The starting design was a 121-residue nanobody (VHH) modelled against a RelE/StbE family addiction module toxin from the Patescibacteria group. All structures and binding effects here are model predictions, not experimental findings. Residues are numbered sequentially along each chain, without an antibody numbering scheme.

Target: MKFQIALKPKAEKELEKLPKADYYRILSAFSILSNNPFIGKKMLGEYYGCYNYRVWPYRIIYQIDKKQLFVLVLQVGHRQGIYK

Starting design: QVQLVESGGGLVQAGGSLRLSCTASGYTSSTYATAWYRQAPGKERELVAAIGGDGSTYYADSVKGRFTISRDNTKNTVSLQMDSLKPEDTAVYYCNAAEQLGRGIILRFFWGQGTQVTVSS

Predicted complex (target, then binder):
């Protein structure tokens, strides 16, 4: 472990709404990212400077603060259809 | 700072039982969740079971009905009772705890060193 996980309000609300099984799967992904957040995929375009980590059918979109050792989780969202 | 110590691993025949324990010390705030993971040689570490601060539980499909996670707050211990063990359960088992800091959602994760479970045919 080297990074703390901080959730933005949007991500916090999204996490609270997940079914229990998915909630624990996302929490498990946070523990993995806390150990090495650089295993996520770098994002391009609108999300330049962010990373994503897939936990099917969800994606975790986050930023890494190397200086303060934080993973800032911006969103936990369904891959498609959530924005309708 | 939080430190986790696993115990209870060992060698057991298929169909047998083991009980793993994860004892935590040094908590400075409430525990958010505690989980057991396992990692077999050549495979990725996988979530096996979890228990939240509210007592809710999760089990991977491969262990449902055979494994039971429980918490003893008086001993600051989370246990994994493993029954009807199969050779496929052979792995190093790791305890993981998430500690919530402050009032917002800021999580720190801590890992134990792991305990070997070997299930022979």
């Amino acid at each position: 472990m080297k990074f703390q996980i901080a959730l933005k309000p949007k991500a916090e609300k999204e996490l609270e709404k997940l079914p229990k099984a998915d909630y624990y799967r996302i929490l498990s992904a946070f523990s993995i990212l806390s150990n090495n957040p650089f295993i996520g995929k770098k994002m391009l375009g609108e999300y330049y400077g962010c990373y994503n980590y897939r936990v099917w059918p969800y994606r975790i979109i986050y930023q890494i603060d190397k200086k303060q050792l934080f993973v800032l989780v911006l969103q936990v969202g369904h891959r498609q259809g959530i924005y309708k | 700072q939080v430190q986790l110590v696993e115990s209870g691993g060992g060698l057991v025949q298929a169909g047998g039982s083991l009980r793993l324990s994860c004892t935590a010390s040094g908590y400075t705030s409430s525990t958010y969740a505690t989980a057991w993971y396992r990692q077999a040689p050549g495979k990725e570490r996988e979530l096996v079971a979890a228990i939240g601060g509210d007592g809710s539980t999760y089990y991977a499909d491969s262990v449902k009905g055979r494994f039971t996670i429980s918490r003893d707050n008086t001993k600051n211990t989370v246990s994994l009772q493993m029954d009807s063990l199969k050779p496929e359960d052979t792995a190093v088992y790791y305890c993981n705890a998430a500690e919530q800091l402050g009032r917002g959602i800021i999580l720190r994760f801590f890992w134990g060193q792991g305990t070997q479970v070997t299930v022979s045919s």

The binder's CDR3 ran alongside a target strand, with backbone hydrogen bonds from I105 to target L7 and from L107 to target I5. I106 and R108 rested against target Q4, while F109 lay among target I5, L27, F30, S31 and S34.

The rest of the binder covered a target helix. In CDR2, A50, G52, S56 and Y58 gathered around target Y24. Y32 in CDR1 met target Y23 and L27, framework residues Y37 and L47 touched target S28, and Y37 hydrogen-bonded to target S28 and S31.

## Step 1: N96K

In a word, the prediction for N96K was worse, and by a wide margin. Binder N96, at the base of CDR3, had only grazed target S31, yet with lysine there the complex could not be modelled reliably. A long, charged side chain may have been hard to accommodate so near the helix.

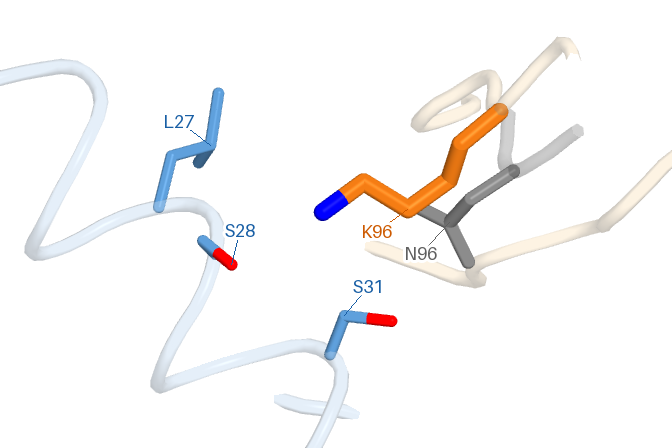
N96K near target L27, S28 and S31, with the old side chain in gray, the new one in orange and target residues in blue. Only one of the repeated predictions is pictured each time, with dashes for its possible hydrogen bonds; only those that persist from model to model count as bonds in the text.

## Step 2: S56N/F109Y

Benchmarked against the baseline, S56N/F109Y ranked far lower for predicted binding. Binder S56 had touched target K20 and hydrogen-bonded to target Y24, and F109 had sat between the target's strand and helix. The variant had no dependable binding pose. Either a bulkier residue at 56 or a hydroxyl in the partly hydrophobic site at 109 could have been responsible.

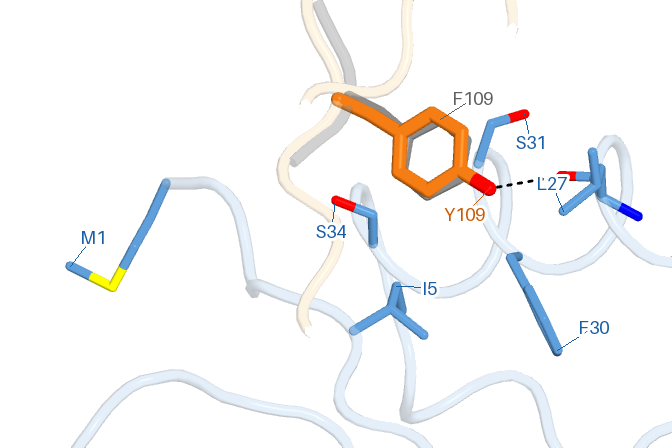
F109Y with target I5, L27, F30, S31 and S34.

## Step 3: F109N

F109N was evaluated for its effect on binding, and the computed call was strongly unfavorable. No convincing complex emerged. A small polar amide was presumably a poor substitute for the ring that had covered target I5, L27 and F30.

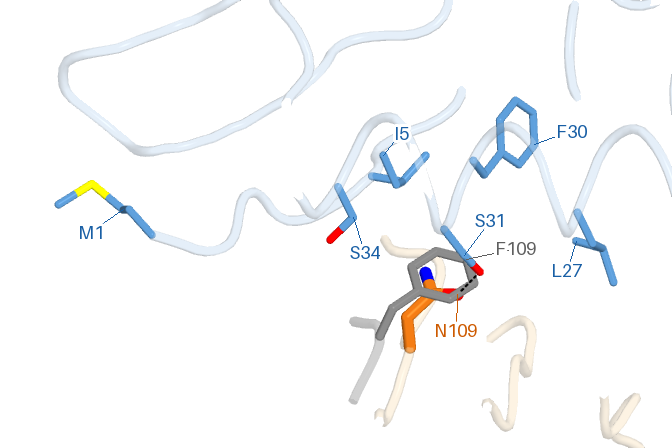
F109N beside target I5, L27, F30, S31 and S34.

## Step 4: F109L

The F109L variant was compared with the baseline, and its modelled binding was judged much worse. Leucine kept the position hydrophobic, but the pose was again uncertain. Together, the substitutions at 109 suggested that this site suited the size and flat, nonpolar shape of phenylalanine in particular.

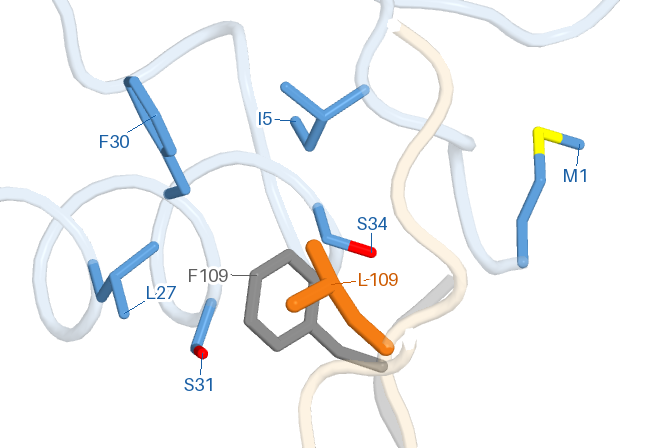
F109L among target I5, L27, F30, S31 and S34.

## Step 5: I106T/L107V

For predicted binding, I106T/L107V was highly detrimental. Binder I106 had leaned on target Q4, and L107 had paired with the backbone of target I5. The model could not place the variant with confidence. Both new residues are β-branched and normally suit a strand, so lost hydrophobic bulk was a plausible cause, though the two mutations could not be separated.

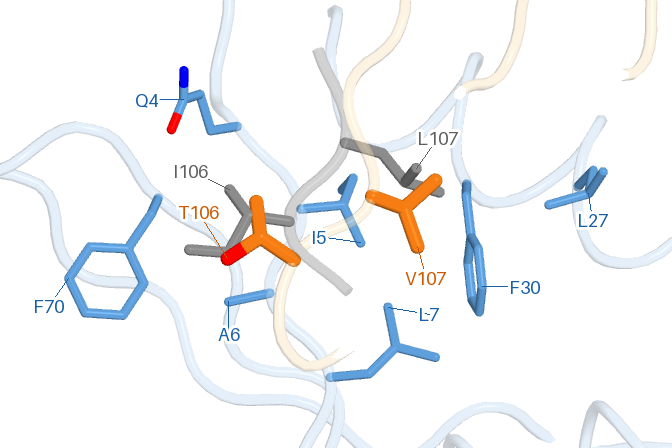
I106T/L107V with target Q4, I5, A6, L7, L27 and F30.

## Step 6: D54L

Per the model, D54L probably impaired recognition of the target severely. Binder D54 in CDR2 had made only glancing contact with target Y24, which did little to explain why the leucine variant lacked a trustworthy pose. Aspartate often stabilizes tight turns, so the shape of the loop may have been involved.

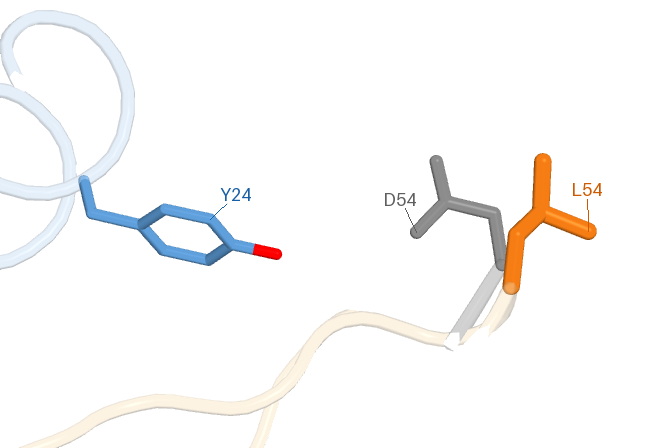
D54L next to target Y24.

## Step 7: G53S/L107M

Summed up in a word, the computed effect of G53S/L107M was neutral. Binder position 53 made no lasting target contact as glycine or serine. M107 kept the backbone bond to target I5 and reached target L27 and F30, while binder I105 lost its contact with target E12. The gains and losses may have cancelled, and the starting design remained the baseline.

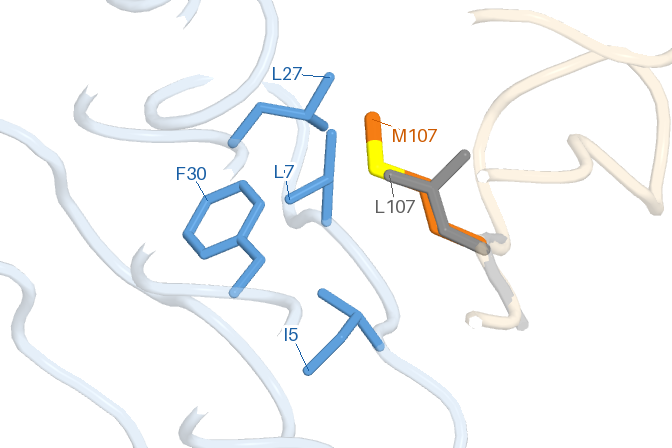
L107M with target I5, L7, L27 and F30.

## Step 8: Y32L/L107S

Set against the baseline, Y32L/L107S ranked lower for predicted binding. Binder Y32 had hydrogen-bonded to target Y23 and lain against Y23 and L27, whereas leucine only brushed Y23. S107 lost the backbone bond to target I5 and made little contact with the strand.

Binder I105 also slipped off target E12. New contacts from binder A33 to target Y24 and from binder A98 to target L27 apparently did not compensate. With a hydrogen bond lost at each mutated site, either mutation could have contributed.

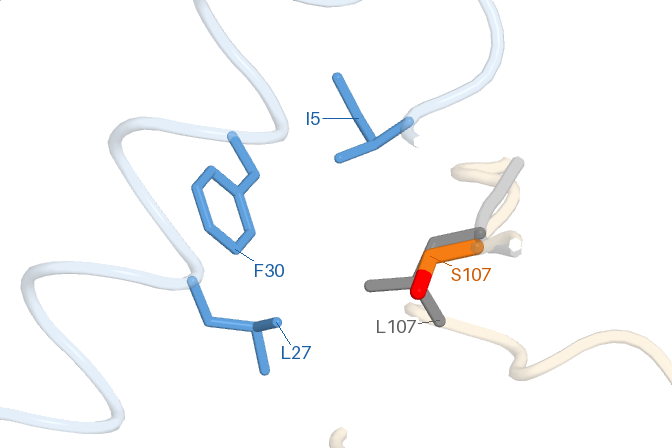
L107S near target I5, L27 and F30.

## Step 9: G52Y

When G52Y was assessed for binding, the model's verdict was very unfavorable. Binder G52 had hydrogen-bonded to target Y24 through its backbone, and the tyrosine variant had no reliable pose. Glycine lets a neighbor approach the main chain closely, and a large ring probably crowded that space.

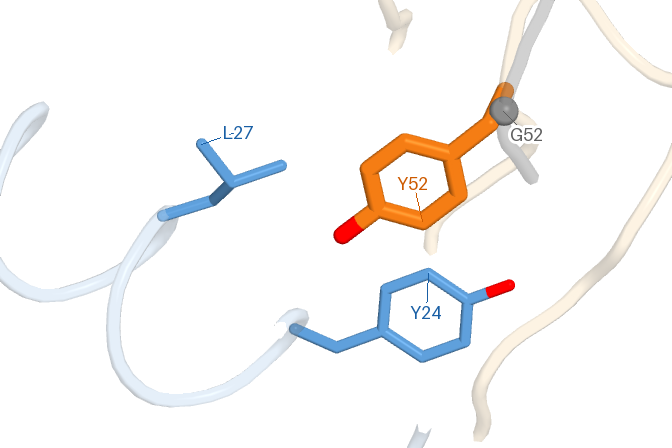
G52Y beside target Y24 and L27.

## Step 10: D54K/S56A

Against the baseline, the modelled binding of D54K/S56A was judged worse. Binder A56 still touched target K20 and kept the backbone bond to target Y24, but the hydrogen bond from the serine hydroxyl was gone. K54 lost the aspartate's faint contact with Y24 and put a positive charge in the neighborhood of target K20. Either change could have accounted for the decline.

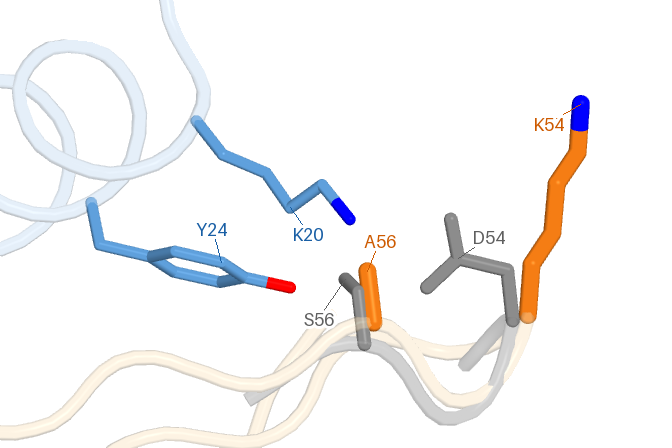
D54K/S56A with target K20 and Y24.

## Step 11: L101R/L107F

For binding to the target, L101R/L107F was predicted to be highly beneficial, and it became the baseline. Binder L101 had scarcely reached target Q4, and R101 made no stable contact. F107 preserved the backbone bond to target I5 and settled against target L7, L15, L27 and F30, while binder I105 gave up its packing against L7.

The ring appeared to fill a hydrophobic pocket between strand and helices more fully than leucine or methionine had. That made F107 the likelier source of the gain, although it was never tested without R101.

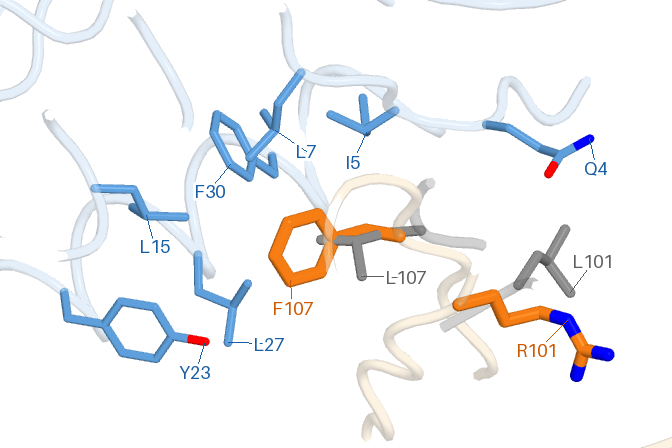
L101R/L107F with target Q4, I5, L7, L15, Y23, L27 and F30.

## Step 12: Y32E

According to the model, Y32E probably enhanced recognition of the target, and it was carried forward. In the new baseline, binder Y32 had no longer held a steady contact. Glutamate restored both a hydrogen bond and packing with target Y23, and binder A33 came to rest on target Y24. A flexible carboxylate is a good partner for a tyrosine hydroxyl, and it could offer a bond that the leucine tried earlier could not.

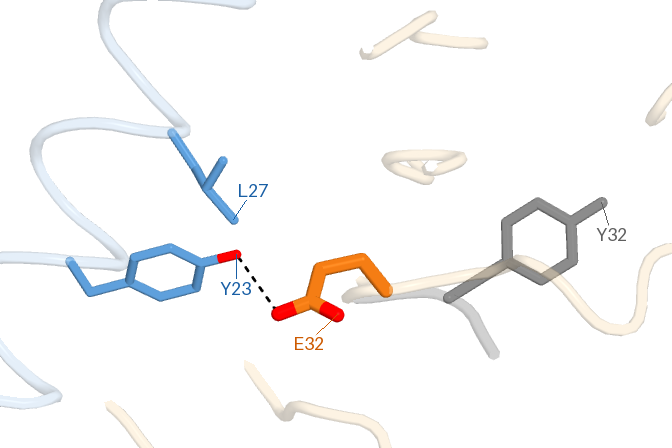
Y32E near target Y23 and L27.

## Step 13: S56N

The one-word prediction for S56N, now on its own, was worse. Binder N56 touched target K20 and Y24 and retained the backbone bond to Y24, but lost serine's side-chain hydrogen bond. Alanine had lost the same bond, which suggested that the short hydroxyl was well placed and that extra packing did not replace it.

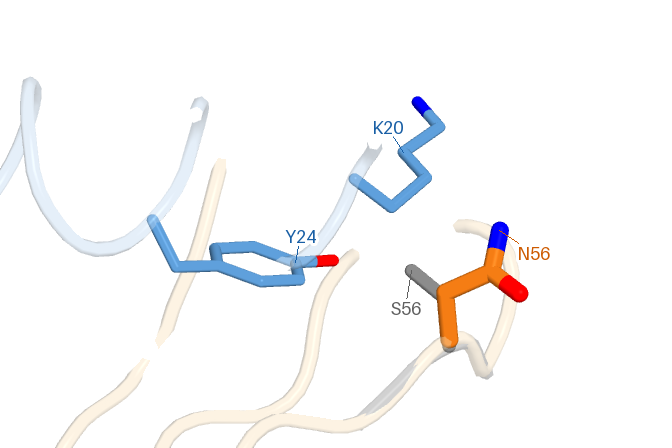
S56N with target K20 and Y24.

## Step 14: G52D

Compared with the baseline, G52D ranked far lower for computed binding. In place of glycine's backbone bond, binder D52 hydrogen-bonded to and packed against target Y24, and it formed a salt bridge with target K20. Binder L47 also gained contact with Y24.

However, binder D54 lost the salt bridge it had by then formed with K20, S56 lost its side-chain bond to Y24, and A33 moved off that ring. As with tyrosine, a side chain at 52 seemed to disrupt a close fit, and the new contacts came at the expense of existing ones.

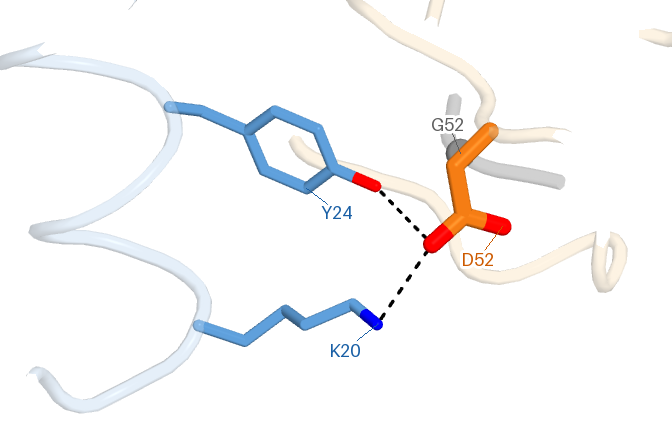
G52D with target K20 and Y24.

## Step 15: N96K

N96K was evaluated again on the current baseline, and the predicted call was strongly unfavorable. Binder N96 now hydrogen-bonded to target S31, and lysine once more left the complex without a credible pose. The same result in two backgrounds suggested that a compact amide suited this spot much better than a long cation.

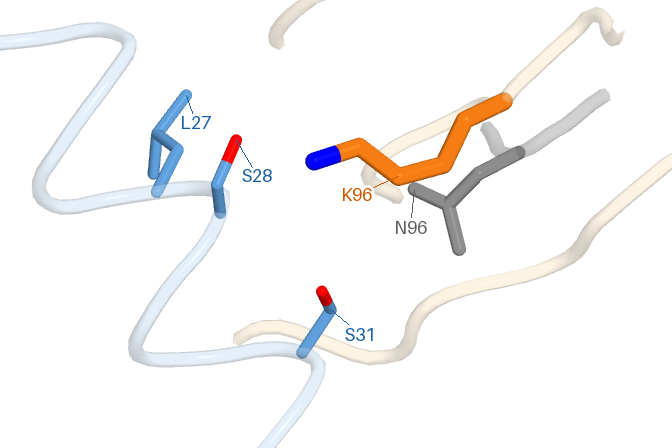
N96K beside target L27, S28 and S31.

## Step 16: T31I

For modelled binding, T31I was beneficial, and it was kept. Neither threonine nor isoleucine at this CDR1 position made a steady contact with the target, so the contacts did not explain the gain. An indirect effect on the loop carrying binder E32 was one possibility.

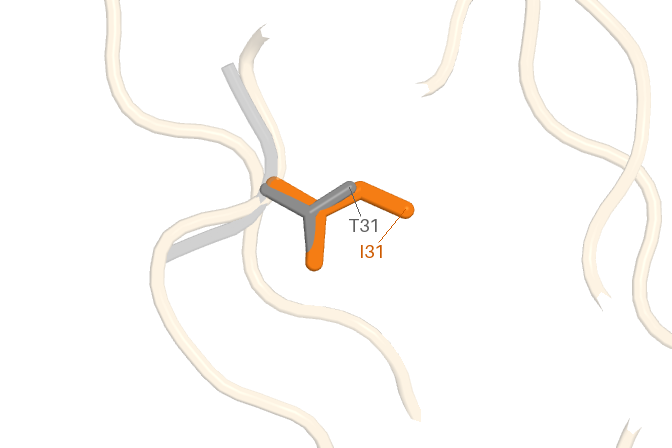
T31I, with no target residue close enough to be drawn.

## The resulting design

The best design carried T31I/Y32E/L101R/L107F. Its predicted binding was far better than that of the start, and its interface was modelled with confidence.

Final design: QVQLVESGGGLVQAGGSLRLSCTASGYTSSIEATAWYRQAPGKERELVAAIGGDGSTYYADSVKGRFTISRDNTKNTVSLQMDSLKPEDTAVYYCNAAEQRGRGIIFRFFWGQGTQVTVSS

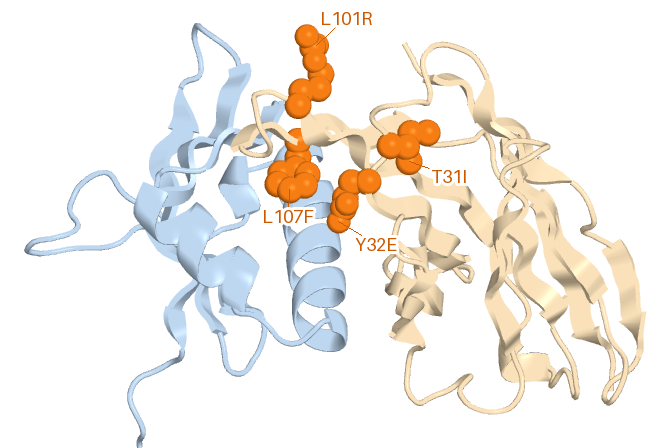
The whole final complex, with the target in pale blue, the binder in pale orange and the side chains that differ from the start as orange spheres.

## What the predictions favor

Along the target's strand, the predictions favor a CDR3 that pairs through the backbone, from binder 105 to target L7 and from 107 to target I5, with I106 and R108 covering target Q4. Two phenylalanines appear to anchor it: F107 in the pocket formed by target L7, L15, L27 and F30, and F109 against target F30, S31 and S34.

Along the helix, they favor well-placed polar groups: binder E32 for target Y23, Y37 for target S28, N96 for target S31, D54 for target K20 and S56 for target Y24. Glycine at 52 seems to leave room for Y24, which binder A50 and Y58 flank. Isoleucine at 31 is also favored, for reasons that remain unclear.

They disfavor adding a side chain at binder 52, placing lysine at 96, and replacing D54, S56 or F109. Variants with a small residue at 107 also fared poorly, though always alongside another mutation. New contacts alone are not enough, since even a salt bridge can come with weaker predicted binding when it displaces those of its neighbors.